Side-chain swaps in an antibody against a Pseudomonas PilZ domain protein

The surface covered by this antibody Fv lay mostly on the strands of a PilZ domain-containing protein from Pseudomonas, and took in the neighbouring loops and part of a helix. It mixed charged side chains, nonpolar patches and exposed backbone. Every structure and binding outcome described here was computed, and nothing was measured.

Target sequence: MSEHRKSFRIKITHDSFGECLGETRNLSPTGVYVQHPRLASLPKGAVVYGQVQDLPTGAPRVRMEVVTVDAEGIGLRYL

Starting antibody: VH: QVQLVQSGAEVKKPGASVKVSCKAFGYTSTHSYMHWVRQAPGQGLEWVGWILIKNGNTNYAQKFQGRVTMTRDTSISTAYMELSRLRSDDTAVYYCARDNSLTASLEIWGQGTMVTVSS VL: DIQMTQSPSSVSASVGDRVTIACRASESVSFLLNWYQQRPGKAPQLLIYAADNLQSGVPSRFSGSGSGTDFTLTINSLQPEDFATYYCQQNYKLPFTFGGGTKLEIK

In silico complex, binder last:
């Protein structure tokens, strides 16, 4: 049986737009995909900060790099 | 504060084309999208498509694919929507709307451009 | 395309009433659901983004809730300026789509 995919609300910060609330997908120890079509404005190699919003204890603000861009969002690797 | 001012009303015959302009005043980021949304008389809102101001990349709703072209001229802060092969059910108010960096939603709207298609 | 269904299509209410408006998506849009207000003869205005975030300058009598496929806009203690048409919109997946609208009329 496949496990339920865990997704979170994540705040993505970049100087070009300020903040965008997207949905995490494929969260892993090395990276995350964030769905929100407006994030496709970012180029590969852009540095963003991400902070998961749905945790009661809070989450760190994590520096990440855009490694993939598609019509629905961006793939990020942790820095 | 950003303000969007659209070109004036148009009356067209079926089969013609129309090109609506949307000029931005005030500070705008090139990383924002300009959206186009239409509203037929007495009806709801319909998303037509968007264009990324930075590079001109577009996405159109399938309904308009092949008939709509969105462009921009960053030197004059103006976006354009051209709709071809007009038919009577294209009669609508056409809005430009720009996403804002804070909400990633349609915060700033133009005043609308009435396009009437009649034979 | 993700279809957005609003209900009711119209509602008649009095100043001071509480009104709820529903929006249902044909598939999950997560929390990426916006609400707009359109007064007669005017362009739409953003009320709520990301399901439950109130846009700056919007009165606190407006609130949004829901996730996935089912969303609600609530207006507490209606004011005269609230008689307008309300639209939901998903921005989860292209093409972005709007609900059919809910017209709020004075009783």
């Amino acid at each position: 049986m496949s496990e339920h995919r865990k997704s979170f609300r994540i705040k993505i910060t970049h100087d070009s737009f300020g903040e965008c609330l997207g949905e995490t997908r494929n969260l892993s120890p090395t990276g995350v995909y964030v769905q929100h079509p407006r994030l496709a404005s970012l180029p590969k190699g852009a540095v963003v900060y991400g902070q998961v919003q749905d945790l009661p204890t809070g989450a760190p603000r994590v520096r990440m790099e855009v490694v993939t861009v598609d019509a629905e969002g961006i793939g990020l690797r942790y820095l | 504060q950003v303000q969007l001012v659209q070109s004036g009303a148009e009356v067209k015959k079926p089969g013609a084309s129309v090109k609506v302009s949307c000029k931005a005043f005030g500070y705008t980021s090139t990383h924002s999208y300009m959206h186009w949304v239409r509203q037929a008389p007495g009806q709801g809102l319909e998303w037509v498509g968007w264009i990324l101001i930075k590079n001109g990349n577009t996405n159109y709703a399938q309904k308009f694919q092949g008939r709509v072209t969105m462009t921009r001229d960053t030197s004059i802060s103006t976006a354009y929507m051209e709709l071809s092969r007009l038919r009577s059910d294209d009669t609508a108010v056409y809005y430009c709307a720009r996403d804002n960096s804070l909400t990633a939603s349609l915060e700033i709207w133009g005043q609308g451009t009435m396009v009437t298609v009649s034979s | 395309d993700i279809q957005m269904t609003q209900s009711p299509s119209s509602v008649s209410a009095s100043v001071g009433d509480r009104v709820t408006i529903a929006c249902r998506a044909s598939e999950s849009v997560s929390f990426l659901l916006n609400w707009y207000q359109q007064r007669p003869g005017k362009a739409p205005q953003l009320l709520i983004y990301a399901a439950d975030n109130l846009q700056s300058g919007v009165p606190s009598r407006f609130s949004g809730s829901g996730s996935g496929t089912d969303f609600t806009l609530t207006i507490n203690s209606l004011q005269p300026e609230d008689f307008a048409t309300y639209y939901c919109q998903q921005n989860y997946k292209l093409p972005f789509t709007f609900g059919g609208g809910t017209k709020l009329e004075i009783k």

Numbering runs sequentially along each chain. Antibody residues are marked heavy or light, and the rest belong to the target.

In the starting model, heavy Asp99 formed a salt bridge with target Arg38, while heavy Trp50, light Leu94 and light Phe96 gathered around target Pro37. Light Phe31 lay across the strands, and light Tyr92 reached target Glu23 and Gln35. Each mutant was made from the best design so far, the incumbent, and judged against it.

The first mutant changed light Phe31 to Tyr, and predicted binding was far weaker. The phenylalanine, in CDR-L1, had rested on target Arg9, Leu21, Gly22 and Glu23. With tyrosine, the antibody could not be placed reliably. The added hydroxyl may have been hard to accommodate, but there were no trustworthy contacts to confirm this.

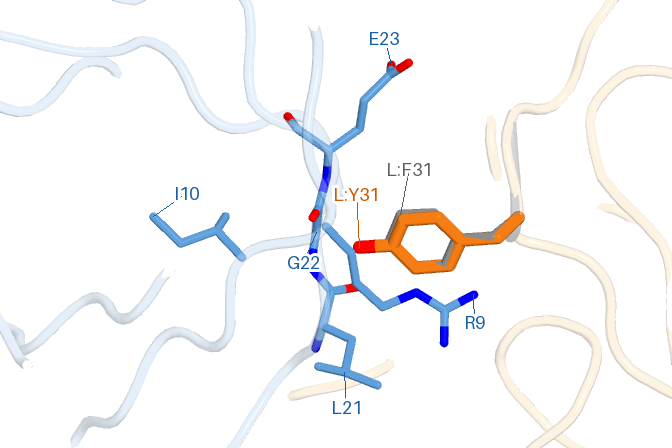
Light Phe31 to Tyr is laid onto the earlier pose near target Arg9, Leu21 and Glu23, with the old side chain gray, the new one orange and target residues blue. The close-ups each come from a single predicted structure, whose polar contacts are dashed; the description keeps to bonds found in a majority of the models.

Swapping light Tyr92 to Arg made predicted affinity fall steeply. In CDR-L3, the tyrosine had hydrogen-bonded to target Glu23 and held Gln35 through packing and a backbone hydrogen bond. Arginine might seem a natural partner for the glutamate, but the model settled on no dependable arrangement.

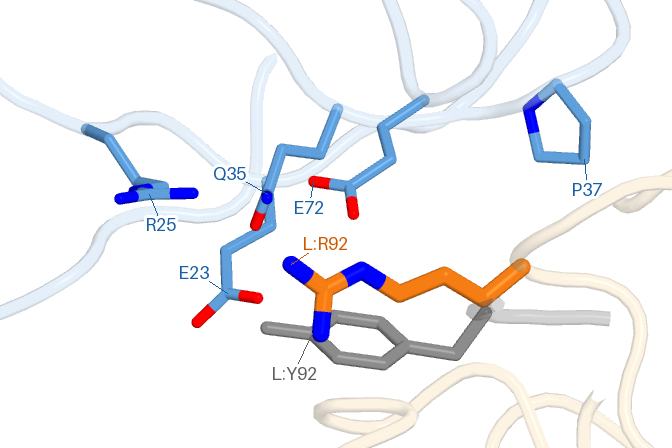
Light Tyr92 to Arg is shown with target Glu23, Arg25 and Gln35.

A mutant combining heavy Ser101 to Val with light Phe31 to Tyr was predicted to bind far worse. The serine, in CDR-H3, had hydrogen-bonded to the backbone of target Phe17, which a valine side chain cannot do. The antibody adopted a different pose, with the valine against target Val62 and Tyr78 and the tyrosine against Lys6, Phe8 and Asp54. Since the tyrosine alone had already been costly, the valine's share was unclear.

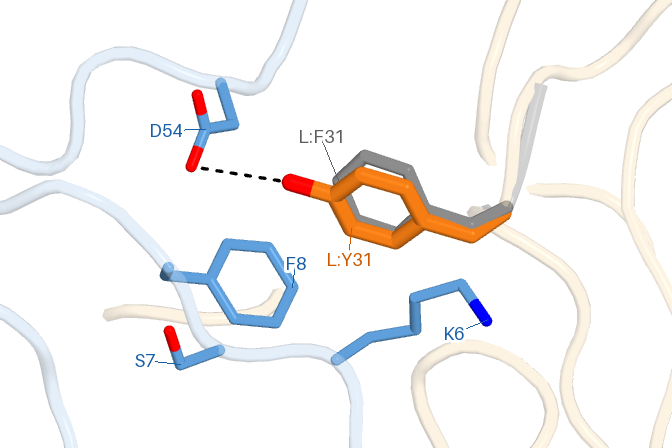
Light Phe31 to Tyr appears near target Lys6, Phe8 and Asp54, with the old binder laid onto the new pose.

Heavy Tyr33 to Ala, together with light Tyr92 to Arg, underperformed in silico. The alanine, in CDR-H1, gave up the ring's packing on target Arg38 and Ser41. The arginine formed a salt bridge with target Glu23 but also sat near Arg25, where repulsion may have offset the attraction. The starting design remained the incumbent.

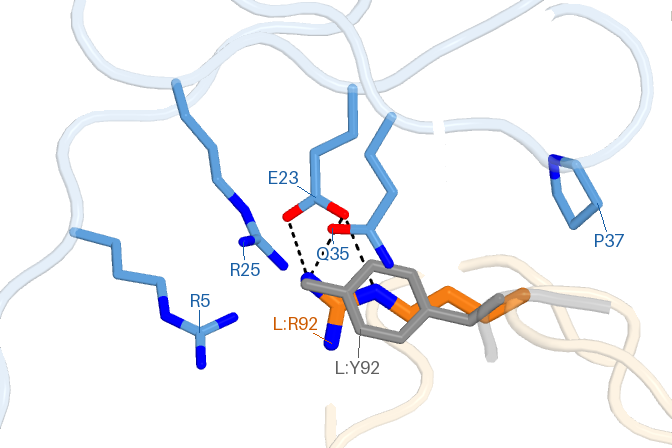
Light Tyr92 to Arg is drawn among target Glu23, Arg25, Gln35 and Pro37.

With light Leu32 to Phe and light Tyr92 to Leu, the modelled interface improved. Light Leu32, in CDR-L1, had touched only target His36, whereas the broader ring also covered Leu21 and Gly22. Light Leu92 stayed against target Gln35 without the tyrosine's hydrogen bonds. Wider nonpolar packing plausibly outweighed the lost bonds, although neither swap was tested alone. Both were carried forward.

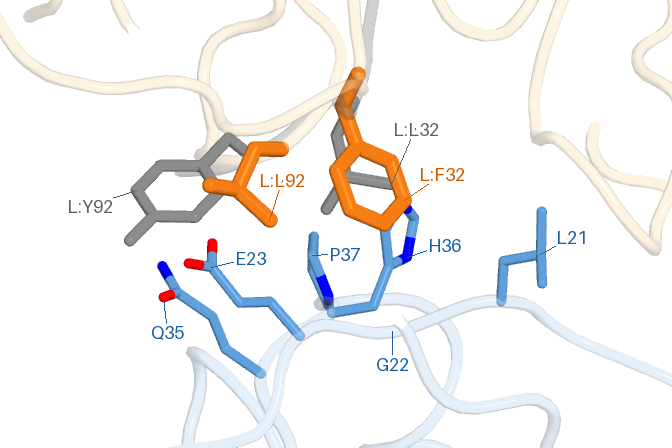
Light Leu32 to Phe and light Tyr92 to Leu are shown with target Leu21, Gly22, Gln35 and His36.

Changing heavy Leu102 to Met and light Leu92 to His left predicted binding much weaker. In CDR-H3, the methionine kept the backbone hydrogen bonds to target Glu19 and Leu21 but lost the leucine's contact with Lys11. The histidine still met target Gln35 and added a hydrogen bond to Glu23. These modest differences did not explain so large a loss.

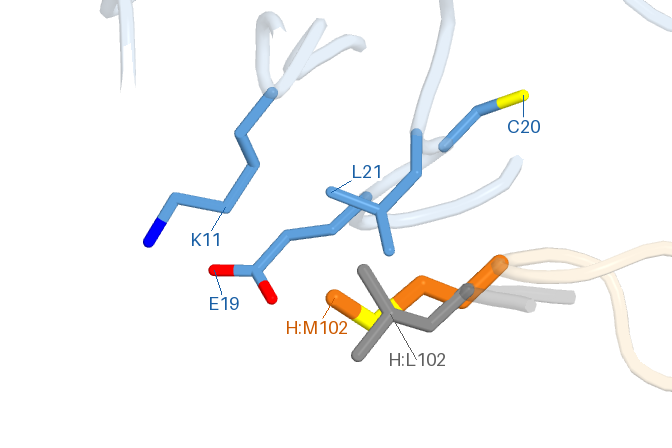
Heavy Leu102 to Met appears beside target Lys11, Glu19, Cys20 and Leu21.

The modelled interface deteriorated sharply on swapping light Phe32 to His. The phenylalanine had spanned target Leu21, Gly22 and His36, and without it no reliable complex emerged. Histidine is also a flat ring, but it is smaller and more polar, which suggested that this patch favored a nonpolar face.

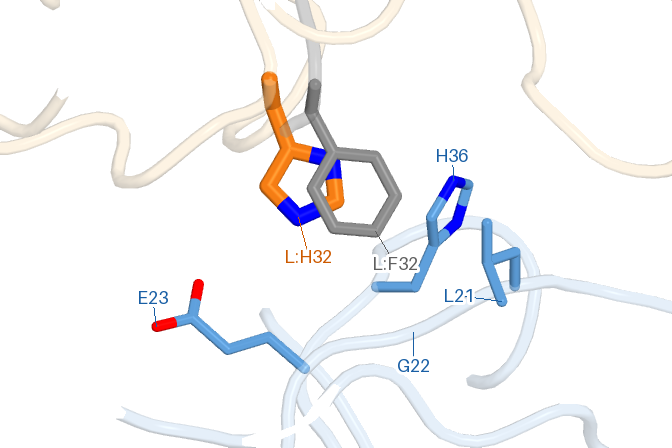
Light Phe32 to His is shown with target Leu21, Gly22 and His36.

Heavy Leu102 to Tyr left predicted affinity about the same. Both residues lay against target Lys11, Glu19, Cys20 and Leu21, and both paired their backbone with Glu19 and Leu21. Such pairing uses no side-chain atoms, and there was apparently room for the ring. The incumbent kept its leucine.

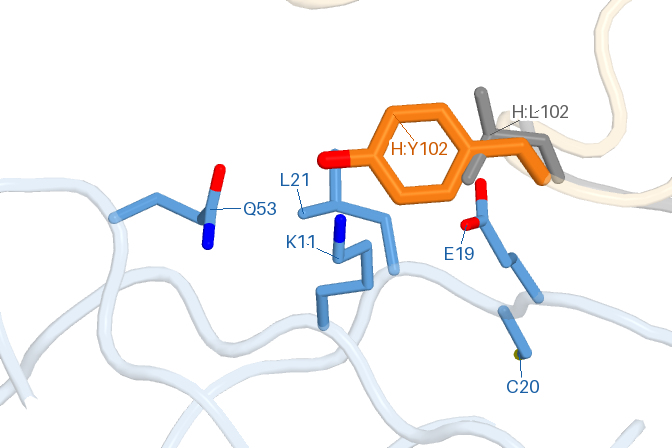
Heavy Leu102 to Tyr is drawn with target Lys11, Glu19, Leu21 and Gln53.

When light Ala50 was changed to Gln, predicted binding was stronger. The alanine, in CDR-L2, had scarcely reached target Arg9. Glutamine hydrogen-bonded to that arginine and leaned on target Leu21, while light Ser30 regained a hydrogen bond to target Glu23. The longer side chain seemed to bridge a gap, with an amide oxygen suited to arginine's donors. This mutant became the incumbent.

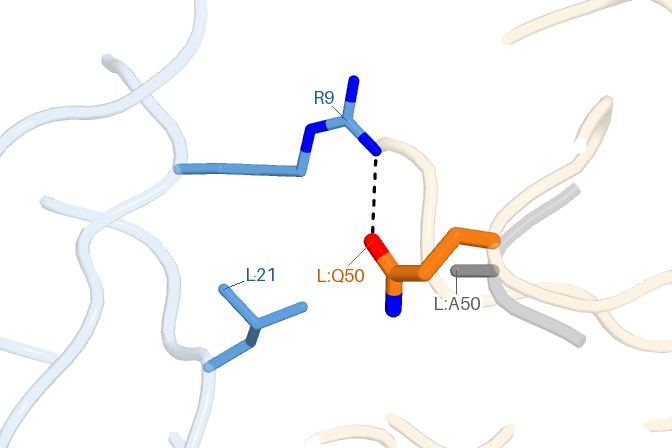
Light Ala50 to Gln appears beside target Arg9 and Leu21.

The mutant carrying heavy Ser101 to Lys underperformed badly in silico. Either residue made a backbone hydrogen bond to target Arg38, so no lost contact accounted for the result. A long, positive side chain may have been awkward near that arginine.

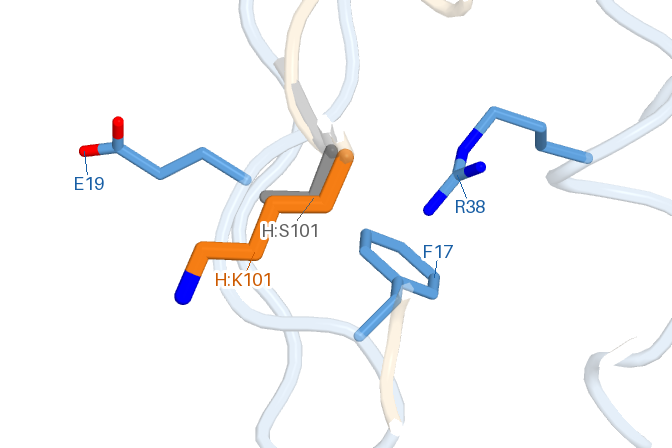
Heavy Ser101 to Lys is shown with target Phe17, Glu19 and Arg38.

Swapping heavy Lys54 to Arg made no appreciable difference to predicted binding. The lysine, in CDR-H2, had hydrogen-bonded to the backbone of target Asp15, while the arginine bonded to the backbone of Ser16 and rested against that residue. One hold on the loop seemed as good as the other, and lysine stayed.

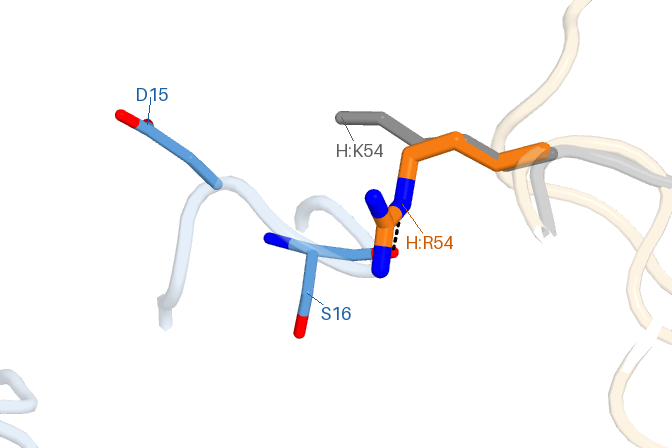
Heavy Lys54 to Arg is drawn beside target Asp15 and Ser16.

Predicted affinity rose when heavy Tyr33 to Ala was made alone. The ring had packed against target Arg38, which alanine only grazed. However, heavy Ser101 now packed on that arginine and hydrogen-bonded to the backbone of target Glu19, and heavy Lys54 met target Ser16. Removing bulk apparently let neighbouring loops settle more closely. The swap was kept, and its earlier poor showing probably reflected the accompanying light Arg92, though the background also differed.

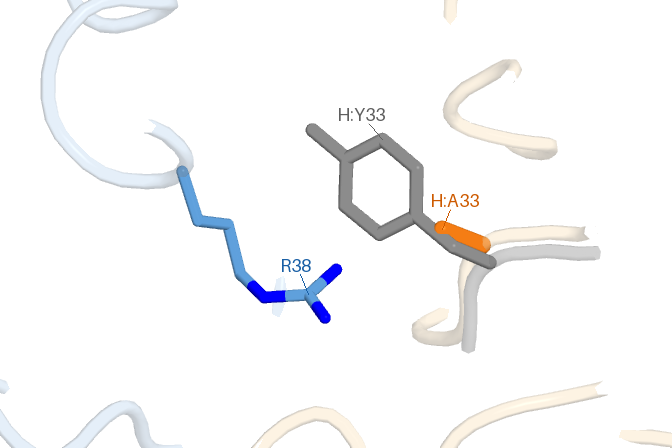
Heavy Tyr33 to Ala appears next to target Arg38.

Heavy Leu52 to Asn performed about as well as the incumbent in silico. This CDR-H2 leucine had only brushed target Arg38 and Ser41, and asparagine made no consistent contact. There seemed little to lose at this position, and the swap was not adopted.

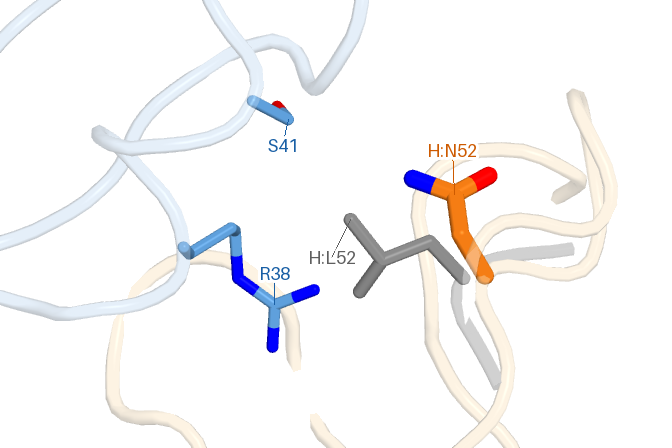
Heavy Leu52 to Asn is shown with target Arg38 and Ser41.

Changing heavy Asp99 to Leu caused a large fall in predicted affinity. The aspartate, in CDR-H3, had supplied the salt bridge to target Arg38. Leucine has a similar branched shape but no charge, and the model could no longer place the antibody with confidence, which pointed to the charge pair as an anchor.

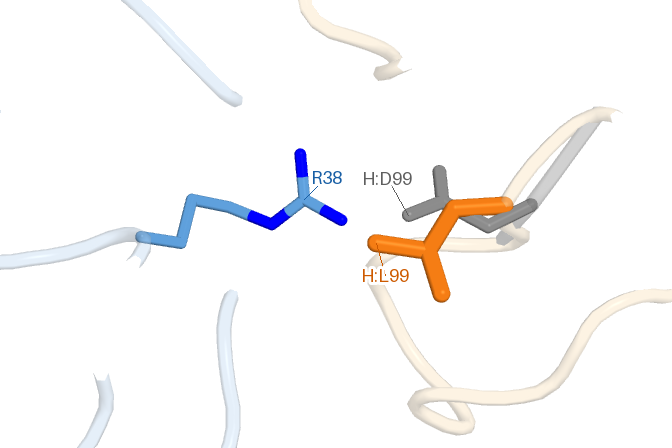
Heavy Asp99 to Leu is laid onto the earlier pose beside target Arg38.

With heavy Asp99 to Trp, the antibody was predicted to bind far worse. Tryptophan can stack against arginine, yet trading the salt bridge to target Arg38 for that possibility yielded no credible pose. Two very different replacements had fared alike, so the missing carboxylate was the likeliest cause.

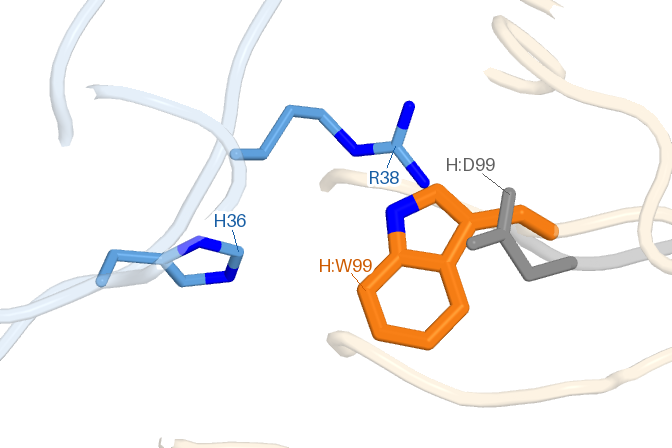
Heavy Asp99 to Trp is drawn with target His36 and Arg38.

Pairing heavy Leu102 to Tyr with light Lys93 to Gly made the modelled interface deteriorate greatly. The tyrosine preserved the leucine's contacts, but glycine removed the CDR-L3 lysine's packing and salt bridge with target Glu72. Light Glu27 now lay near that like charge, and heavy Ser101 lost its hold on target Arg38. Because the tyrosine had been harmless in an earlier incumbent, suspicion fell mainly on the glycine.

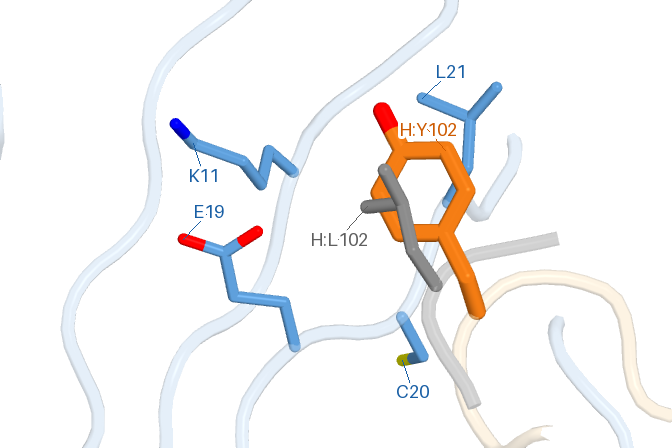
Heavy Leu102 to Tyr appears with target Lys11, Glu19, Cys20 and Leu21.

Light Lys93 to Arg left predicted binding essentially unchanged. Arginine maintained the salt bridge to target Glu72, though without the lysine's packing. Positive charge therefore seemed to matter more here than exact shape. The incumbent retained lysine.

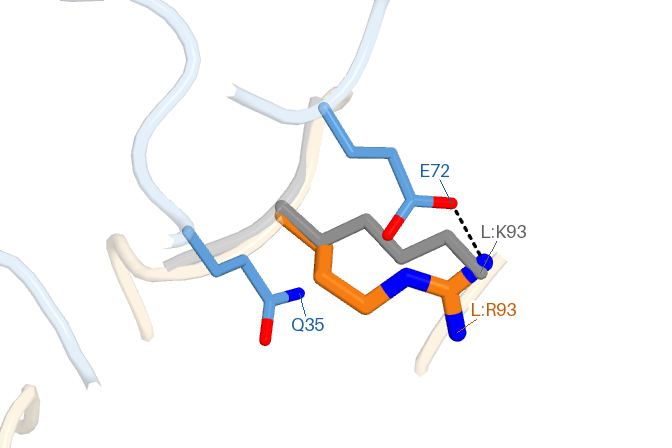
Light Lys93 to Arg is shown beside target Gln35 and Glu72.

A mutant with heavy Ser101 to Thr and light Phe31 to Leu had much weaker predicted binding. The serine had hydrogen-bonded to target Arg38 and to the backbone of Phe17 and Glu19, whereas threonine made only glancing contacts. Its neighbour, heavy Leu102, also lost a backbone bond to target Glu19. Light Leu31 still met target Arg9 and gained contacts with Glu23. Threonine's extra methyl may have displaced the loop, but the two swaps could not be separated, and neither was kept.

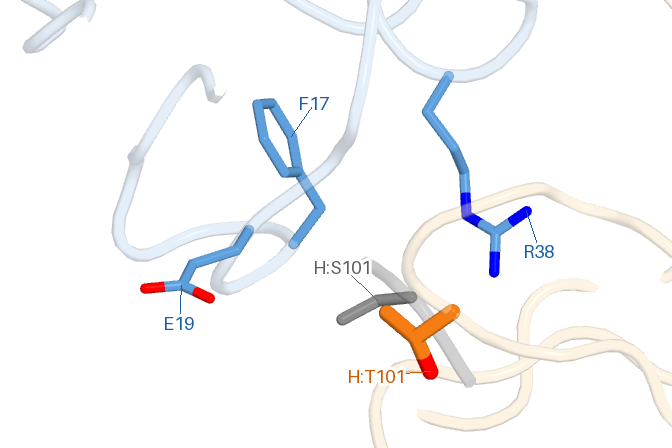
Heavy Ser101 to Thr is drawn among target Phe17, Glu19 and Arg38.

The best design overall carried light Leu32 to Phe, light Tyr92 to Leu, light Ala50 to Gln and heavy Tyr33 to Ala. It was predicted to bind far better than the starting antibody, and its interface was modelled with confidence.

Its sequence was: VH: QVQLVQSGAEVKKPGASVKVSCKAFGYTSTHSAMHWVRQAPGQGLEWVGWILIKNGNTNYAQKFQGRVTMTRDTSISTAYMELSRLRSDDTAVYYCARDNSLTASLEIWGQGTMVTVSS VL: DIQMTQSPSSVSASVGDRVTIACRASESVSFFLNWYQQRPGKAPQLLIYQADNLQSGVPSRFSGSGSGTDFTLTINSLQPEDFATYYCQQNLKLPFTFGGGTKLEIK

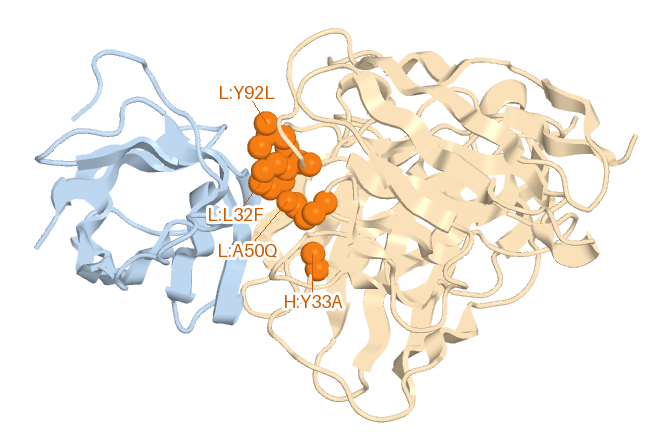
The whole final complex shows the target in pale blue and the binder in pale orange, with side chains that differ from the start as orange spheres.

Taken together, the predictions favored complementary charges at two places: aspartate at heavy 99 for target Arg38, and lysine or arginine at light 93 for target Glu72. Along the strands, they favored a small serine at heavy 101, followed by leucine or tyrosine at heavy 102 with its backbone paired to target Glu19 and Leu21. In the light chain, they favored phenylalanines at 31 and 32, the latter together with leucine at 92, and a glutamine at 50 long enough to reach target Arg9. Heavy Trp50, light Leu94 and light Phe96 covered target Pro37, although they were never varied.

Alanine was preferred to tyrosine at heavy 33, while heavy 52 and heavy 54 each tolerated the alternative tried. The predictions argued against removing either salt bridge, making the rings at light 31 or 32 more polar, enlarging heavy 101, or placing arginine at light 92, close to target Arg25.